# Editing an antibody Fv against a bacterial host attachment protein

The target was a bacterial host attachment protein with the sequence: MIWVVNSNSIVCRIHEFYKKGAKLTLVKELQHPENKLKSGDLTADRPGHYQSSHAARGSYSQPSDPKEIKIDNFYREIAKDLDQERCKQSYDELIIIAPPHLNGLLFQHLDKHVKDLVINNIKKDLVHLPDHELIQFLATHAQFHTEI

The starting Fv had the sequence: VH: QVQLVQSGAEVKKPGSSVKVSCKASGGTSNLGMISWVRQAPGQGLEWMGWIIPKFDTPNYAQKFQGRVIITADESSNTAYMELNSLKSEDTAVYYCAKTGWLEDEERGSVTAVGLDIWGQGTMVTVSS VL: DIVLTQTPLSLPVSLGDQASISCRSSQSLLLSDGDTYLHWYLQKPGQSPKLLIYKASNRFSGVPDRFSGSGSGTDFTLKISRVEAEDLGVYFCSQEVDLETWTFGAGTKLELK

The predicted pose of the binder on its target:
Amino acid sequence: MIWVVNSNSIVCRIHEFYKKGAKLTLVKELQHPENKLKSGDLTADRPGHYQSSHAARGSYSQPSDPKEIKIDNFYREIAKDLDQERCKQSYDELIIIAPPHLNGLLFQHLDKHVKDLVINNIKKDLVHLPDHELIQFLATHAQFHTEI
Amino acid sequence: QVQLVQSGAEVKKPGSSVKVSCKASGGTSNLGMISWVRQAPGQGLEWMGWIIPKFDTPNYAQKFQGRVIITADESSNTAYMELNSLKSEDTAVYYCAKTGWLEDEERGSVTAVGLDIWGQGTMVTVSS
Amino acid sequence: DIVLTQTPLSLPVSLGDQASISCRSSQSLLLSDGDTYLHWYLQKPGQSPKLLIYKASNRFSGVPDRFSGSGSGTDFTLKISRVEAEDLGVYFCSQEVDLETWTFGAGTKLELK
Repeated sequence: MIWVVNSNSIVCRIHEFYKKGAKLTLVKELQHPENKLKSGDLTADRPGHYQSSHAARGSYSQPSDPKEIKIDNFYREIAKDLDQERCKQSYDELIIIAPPHLNGLLFQHLDKHVKDLVINNIKKDLVHLPDHELIQFLATHAQFHTEI
Repeated sequence: QVQLVQSGAEVKKPGSSVKVSCKASGGTSNLGMISWVRQAPGQGLEWMGWIIPKFDTPNYAQKFQGRVIITADESSNTAYMELNSLKSEDTAVYYCAKTGWLEDEERGSVTAVGLDIWGQGTMVTVSS
Repeated sequence: DIVLTQTPLSLPVSLGDQASISCRSSQSLLLSDGDTYLHWYLQKPGQSPKLLIYKASNRFSGVPDRFSGSGSGTDFTLKISRVEAEDLGVYFCSQEVDLETWTFGAGTKLELK
């Protein structure tokens, strides 16, 4: 079974994908609407004197921004769900779709055994696509194992 | 730039079959999803079906179900449309076409548009 | 199947006129994503169709701003503010709400009086 994890900062949709018949079936949706604030809203009335309490340490940093903490918690929840469902054998392969920054957060939280099941890692925000357009996108841009 | 190049014009007798090819060349190396659309002389556009070659999944308009076979060969980037039991009303120009995609840099996403890449068309004439 | 009804079927104009073409759908083309899955094409004589307007109101790349699309749900209009010679041909609306069946309107021929 192929699962497609299609997410951004406010929603994560997980579909079962069937190559035969070119079909998506929604399995699960996680919502975090409070992460919806625009960049302007996020920076409204905030001075540019933000001080990170520590120097950046590679791609990881301590979450010090309340919005970033909430997004990190959302992506930790997604990662935990994917590991639990892997243990239940709900899927055999994953297609991950998330914007570049959030993609990195997800992979920081994914268990190694979940990472091994990822067959495509698509760094885009595609949550706005209806199912039929998402299928067309996968038809063009995803790679699948050849069946014997 | 992606281009769709179709096979040449054909003249056929009633009751025979025709197989039109559509080869993708340029930009992308894969077919994605290919639609087939026909247009009889002086008439409108008529959608016949599509194929997703990676999934080996065709879909046909009900009018053509049982007479049309849409196939693809990913190794040659070529889709095919075969129409059987030809009649004089099957005289038409046959097009292949692809969905276009626009990059939305502001959102870091893509948006589908309608059919923006069309083949040049293949005239099929059915006459005795 | 979703039926698209275009009116008029023939629209004679003089160059510089405004033109208005209607497309009416038998079912709503608005999906839950907030987008409307109606597209407009122009076919010039001897050419393949070319995309003009996607998702009811968005001009495709390279389409002049004298073209505008409007409408939502079931009733749609394509307008040309000042018709030029290169605008002559047949205009088609189309719908792509799913992967089951795609349909076209019968076409509207824009031609000189």

Numbering runs sequentially along each chain and does not follow an antibody scheme. Binder residues are marked HC (heavy chain) or LC (light chain), and unmarked residues belong to the target.

The site centred on a helix running from His132 to Thr140, together with neighbouring loops and strands. In the starting design, the light chain met one end of this helix, around Pro130, His132 and Glu133. CDR-H1 and CDR-H2 covered the other end, the latter extending to Phe17, Lys19 and Phe144, while CDR-H3 reached across the helix to the loop containing Lys124 and Asp125. All structures were computer models, and all effects on binding were predicted from them rather than measured. Each step began from the best design so far, termed the working design.

## 1. HC Gly32Arg + HC Ala112Phe

Predicted engagement of the target by the HC Gly32Arg + HC Ala112Phe variant waned sharply. HC Gly32 had only grazed Ala139 and Thr140, and HC Ala112 had rested against Glu133. The variant could not be placed on the target with confidence, so its contacts were unknown. Two bulky side chains so near the helix may have crowded it, although neither edit could be blamed individually. The starting sequence remained the working design.

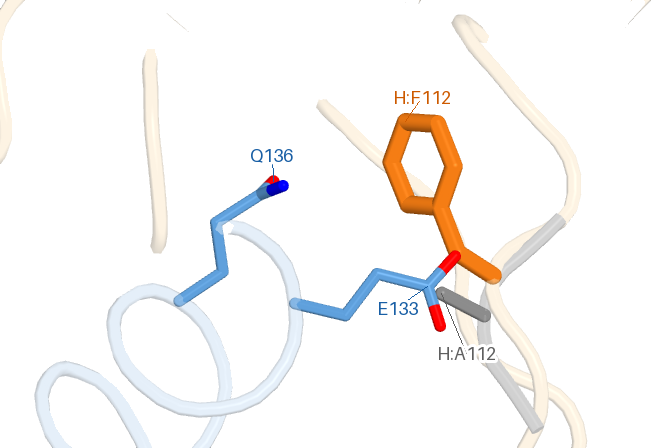
HC Ala112Phe is shown near Glu133 and Gln136, with the old side chain in gray, the new one in orange and target residues in blue. Each close-up shows one of several predicted models, with close polar atoms joined by dashes; a bond that most other predictions lack is treated as absent in the text.

## 2. HC Phe55Tyr

The binder was changed by HC Phe55Tyr, with essentially no net effect on predicted binding. The phenylalanine had nestled among Phe17, Lys19, Ala139 and Phe144. The variant adopted a different pose, in which the tyrosine lay against Phe137, Thr140 and His141. The added hydroxyl may have suited the original, largely nonpolar patch poorly, while the ring found comparable packing elsewhere. The edit was not kept.

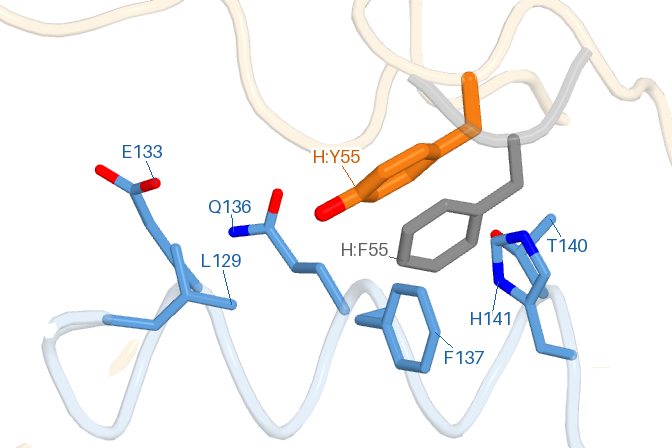
HC Phe55Tyr is shown near Phe137, Thr140 and His141, with the old binder superimposed on the new pose.

## 3. HC Gly108Asn

When HC Gly108Asn was set against the working design, the predicted advantage went to the variant. The glycine, in CDR-H3, had formed a backbone-to-backbone hydrogen bond with Asp125. Asparagine preserved that bond and added packing against Pro100, while the adjacent HC Ser109 gained hydrogen bonds to His128 and the Asp125 backbone. A side chain here plausibly filled unused space and steadied a loop that glycine had left flexible. The variant became the working design.

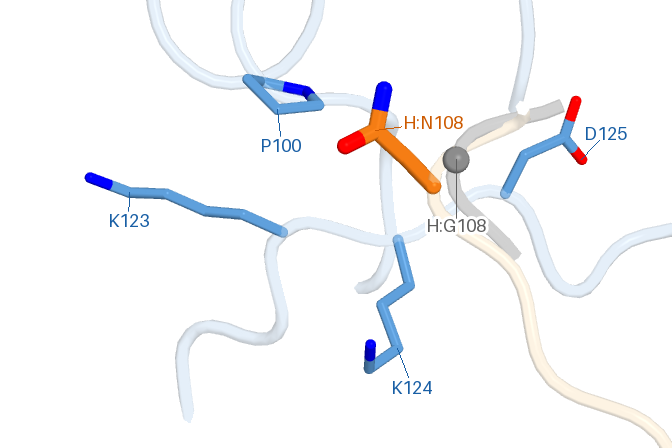
HC Gly108Asn is shown with Pro100, Lys123, Lys124 and Asp125.

## 4. LC Asp33Arg + LC Asp98Asn

The LC Asp33Arg + LC Asp98Asn variant was predicted to be about as good a binder as the working design. LC Asp33 had scarcely reached His128 and Pro130, whereas arginine leaned on both but brought its positive charge near Arg13. LC residue 98 stayed in marginal contact with His132. Elsewhere, Glu133 gained hydrogen bonds from LC Tyr37 and the HC Ala112 backbone, yet also came close to the similarly charged LC Asp35. New contacts and new repulsions may have cancelled, and neither edit was retained.

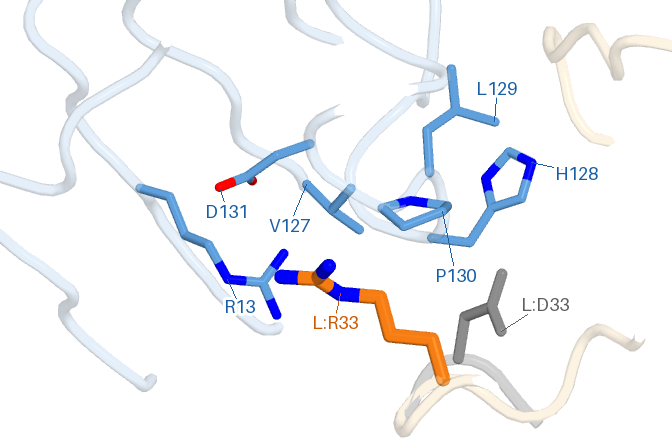
LC Asp33Arg is shown with Arg13, His128 and Pro130.

## 5. HC Lys54Asn + LC Asp98Thr

For HC Lys54Asn + LC Asp98Thr, computed binding to the target was higher. HC Lys54 had hydrogen-bonded to the backbones of Ala139, Thr140 and Ala142. Asparagine kept the bonds to Ala139 and Ala142 and also lay against Phe144. New packing appeared between HC Asn30 and Thr140, and between HC Phe55 and Leu138. LC Thr98, like the aspartate, only brushed His132.

A compact amide may have let the heavy chain settle closer to the end of the helix, but the edits were not tested separately, so neither could take the credit. Both entered the working design.

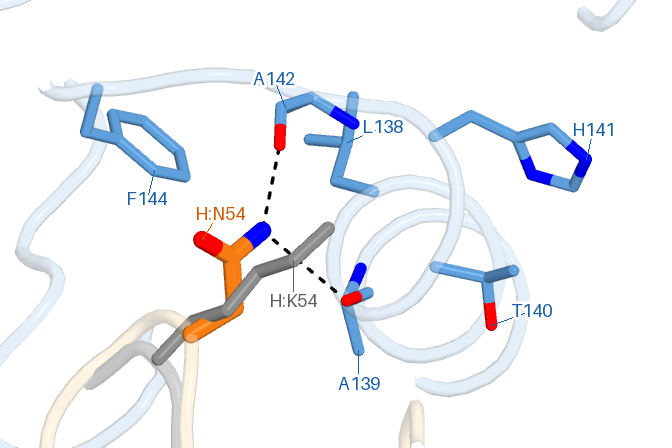
HC Lys54Asn is shown with Ala139, Thr140, Ala142 and Phe144.

## 6. HC Thr99Tyr

Modelled engagement by the HC Thr99Tyr variant fell steeply. The threonine had hydrogen-bonded to Gln136, whereas tyrosine bonded to Glu133 and pressed against both residues. HC Trp101 gained contact with His141, and LC Asp33 with Pro130. However, LC Tyr37 lost its packing against Pro130, LC Val97 lost its backbone hydrogen bond to His132, and the acidic LC Glu96 came near Glu133. The large ring probably disturbed the seating of the helix between the two chains. The edit was discarded.

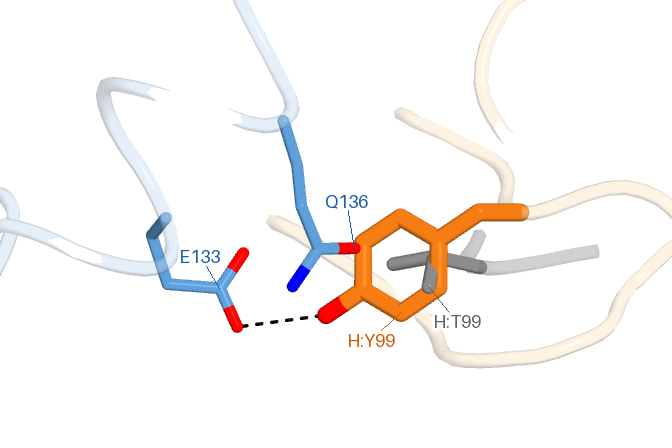
HC Thr99Tyr is shown with Glu133 and Gln136.

## 7. HC Thr57Lys

The binder was altered by HC Thr57Lys, and a predicted impairment of binding followed. The threonine had hydrogen-bonded to the Lys19 backbone and sat against Gly21. The variant took up a different pose, with the lysine only skimming Thr140. A long cationic side chain was probably ill suited to a close approach to the loop carrying Lys19 and Lys20. Threonine was retained.

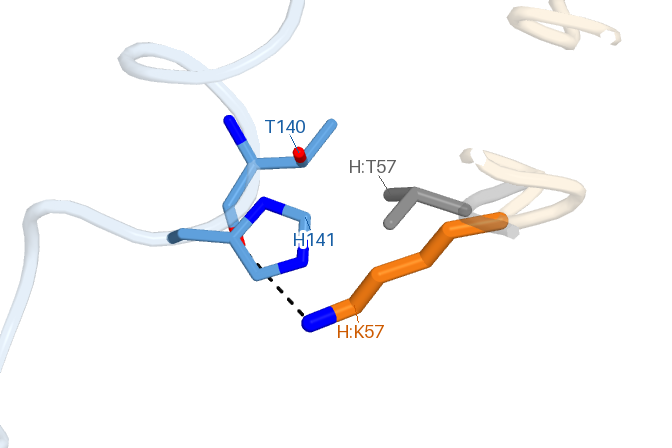
HC Thr57Lys is shown near Thr140 and His141, with the old binder superimposed on the new pose.

## 8. HC Asn30Asp

Between HC Asn30Asp and the working design, the computed advantage lay with the working design. The asparagine had packed against Thr140 and hydrogen-bonded to its backbone, whereas aspartate kept only a glancing contact. The two side chains are similar in shape, but aspartate lacks the amide hydrogen-bond donor, which suggested that this position needed to donate to a backbone carbonyl. The edit was dropped.

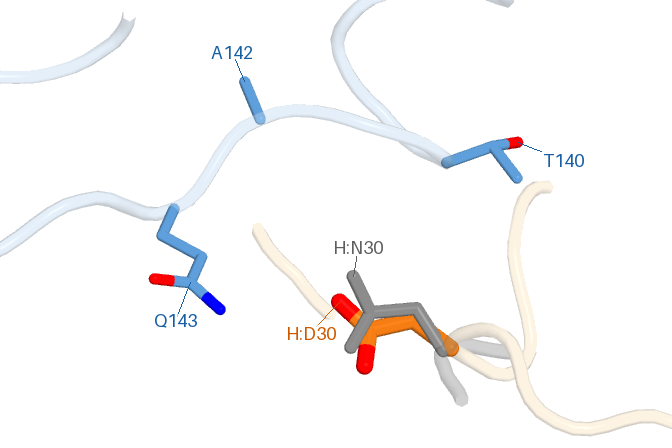
HC Asn30Asp is shown with Thr140, Ala142 and Gln143.

## 9. HC Val113Pro

The HC Val113Pro variant was expected to bind the target about as well as the working design. Neither valine nor proline made a lasting target contact. Indirectly, the hydrogen bond from HC Thr99 to Gln136 was lost, and LC Glu96 approached the like-charged Glu133. Both changes looked unfavorable, so the contacts did not explain the tie. The working design kept its valine.

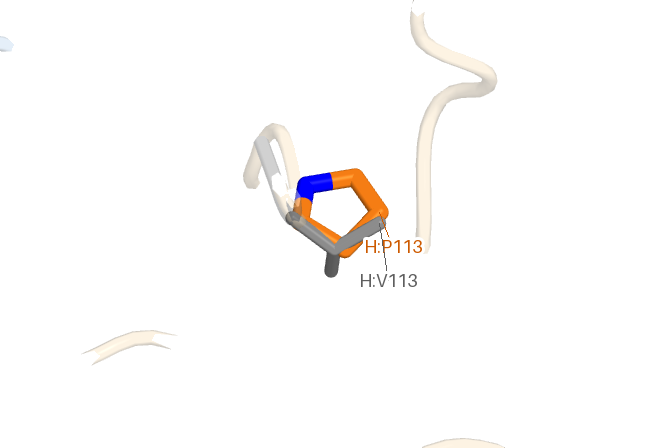
HC Val113Pro is shown, with no target residue near enough to be drawn.

## 10. HC Ile52Val

For HC Ile52Val, predicted binding was lower. Both side chains rested on Ala139, but in the variant HC Asn54 lost its hydrogen bond to that residue's backbone. New packing of HC Trp50 against Ala22 and LC Trp102 against Gln136 evidently did not compensate. The extra carbon of isoleucine may have helped hold CDR-H2 in position for hydrogen bonding. Isoleucine was kept.

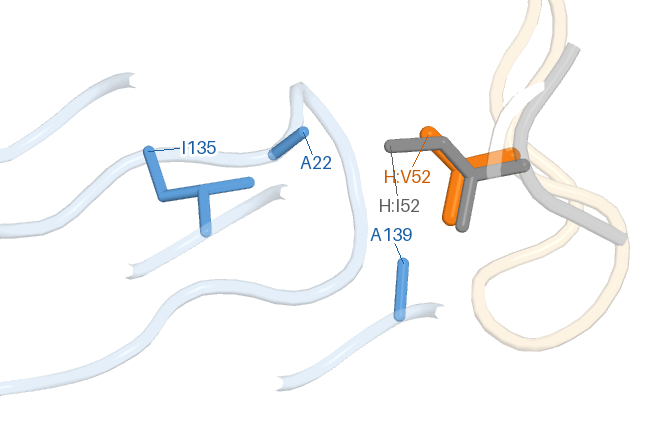
HC Ile52Val is shown with Ala22, Ile135 and Ala139.

## 11. HC Pro58Ala

Predicted engagement of the target by the HC Pro58Ala variant intensified. Neither residue touched the target consistently, but the neighbouring HC Thr57 gained a hydrogen bond to the Gly21 backbone. Because proline restricts backbone geometry, its removal may have allowed the threonine to fit the target loop more closely. The edit was carried into the working design.

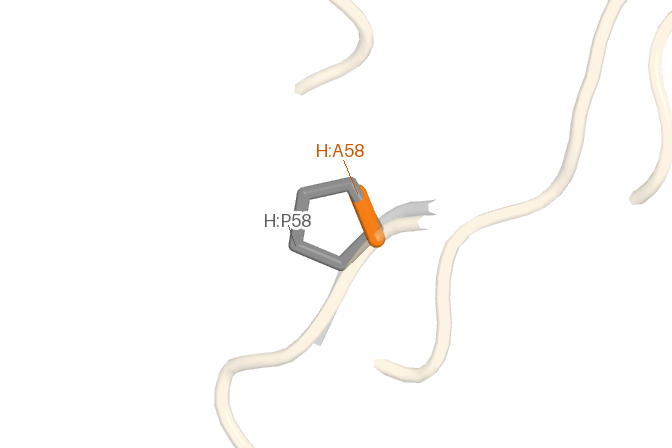
HC Pro58Ala is shown, with no target residue close enough to appear.

## 12. HC Phe55Ser

The binder was changed by HC Phe55Ser, and modelled binding was impaired. By this stage the phenylalanine lay among Phe17, Lys19, Ala22, Leu138, Ala139 and Phe144. Serine, in a different pose, packed only against Thr140. Tyrosine had also changed the pose in step 2, though without a predicted cost, so the loss here probably reflected the missing aromatic surface. The edit was rejected.

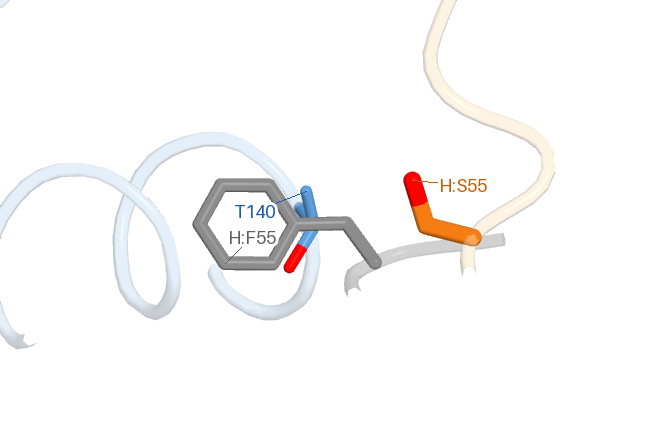
HC Phe55Ser is shown near Thr140, with the old binder superimposed on the new pose.

## 13. HC Asn54Glu

In the comparison of HC Asn54Glu with the working design, predicted binding favored the working design. Glutamate gave up the hydrogen bonds to the Ala139 and Ala142 backbones and the packing against Phe144, and made only faint contact with Lys19. HC Asn30 also lost its packing against Thr140, as did HC Phe55 against Ala22. Lysine and asparagine can both donate hydrogen bonds to the carbonyls exposed at a helix's C-terminal end, whereas a carboxylate cannot and was probably repelled. Asparagine stayed.

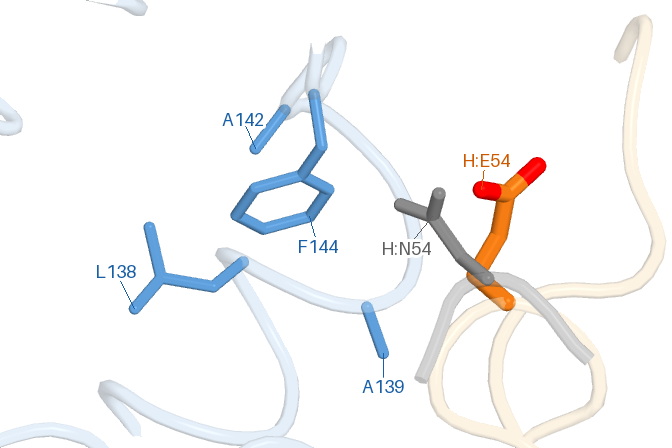
HC Asn54Glu is shown with Leu138, Ala139, Ala142 and Phe144.

## 14. HC Gly32Val

The HC Gly32Val variant was computed to be a worse binder than the working design. Where glycine had hardly met Ala139 and Thr140, valine pressed on Thr140, and HC Asn30 lost both its hydrogen bond and its packing there. HC Trp101 lost contact with Leu129 while gaining a hydrogen bond to Thr140. A new bond from HC Asn108 to the Lys123 backbone and packing of LC Asp33 against Pro130 did not make up the difference. Valine seemed to displace a more useful neighbour, consistent with the crowding suspected in step 1, and the edit was set aside.

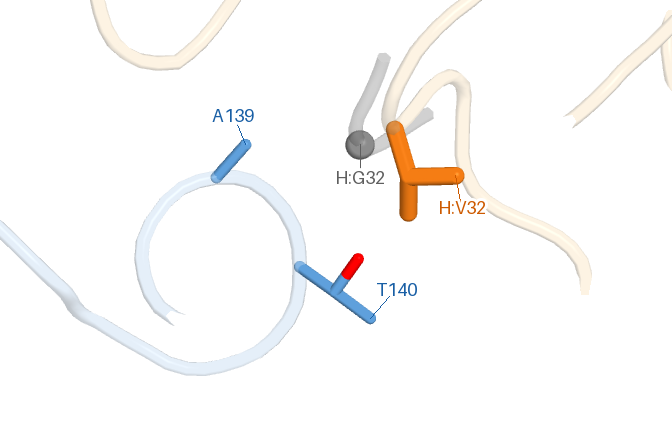
HC Gly32Val is shown with Ala139 and Thr140.

## The final design and what the target favored

The best design carried HC Lys54Asn + HC Pro58Ala + HC Gly108Asn + LC Asp98Thr. It was predicted to bind far better than the starting Fv, and its interface was modelled with confidence.

Its sequence was: VH: QVQLVQSGAEVKKPGSSVKVSCKASGGTSNLGMISWVRQAPGQGLEWMGWIIPNFDTANYAQKFQGRVIITADESSNTAYMELNSLKSEDTAVYYCAKTGWLEDEERNSVTAVGLDIWGQGTMVTVSS VL: DIVLTQTPLSLPVSLGDQASISCRSSQSLLLSDGDTYLHWYLQKPGQSPKLLIYKASNRFSGVPDRFSGSGSGTDFTLKISRVEAEDLGVYFCSQEVTLETWTFGAGTKLELK

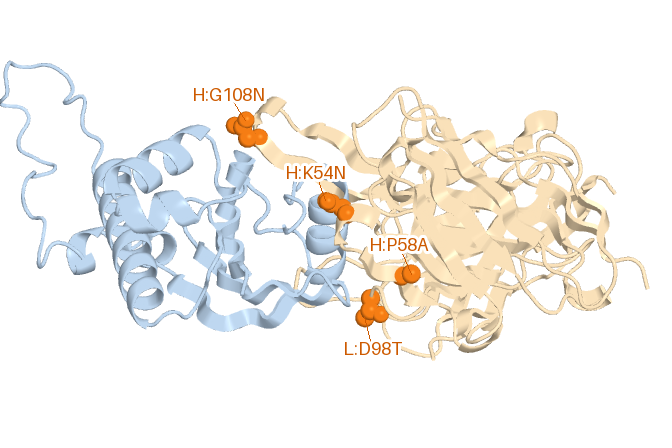
The whole final complex is shown with the target in pale blue, the binder in pale orange and the side chains that differ from the start as orange spheres.

The predictions favored a binder that held both ends of the helix and the loops beside it. At the C-terminal end, they favored hydrogen-bond donors to the target backbone (HC Asn30 and HC Asn54), isoleucine over valine at HC 52, and an aromatic ring at HC 55 for the patch around Phe17 and Phe144. The Lys19 loop was best met by the short, polar HC Thr57, followed by alanine rather than proline. In CDR-H3, a small residue was preferred at HC 99, facing Gln136, and asparagine over glycine at HC 108, facing Pro100 and Asp125.

The rest of the modelled interface was not probed by edits. It included packing by the hydrophobic or aromatic HC Met33, HC Trp101, HC Val110, LC Leu31, LC Tyr37 and LC Leu99, backbone hydrogen bonds from CDR-L3 to His132, and salt bridges from HC Glu103 to Lys124 and from LC Lys55 to Glu133.

The predictions argued against acidic side chains at HC 30 and HC 54, serine at HC 55, lysine at HC 57, and added bulk at HC 32 or HC 99, where new contacts came at the expense of existing ones.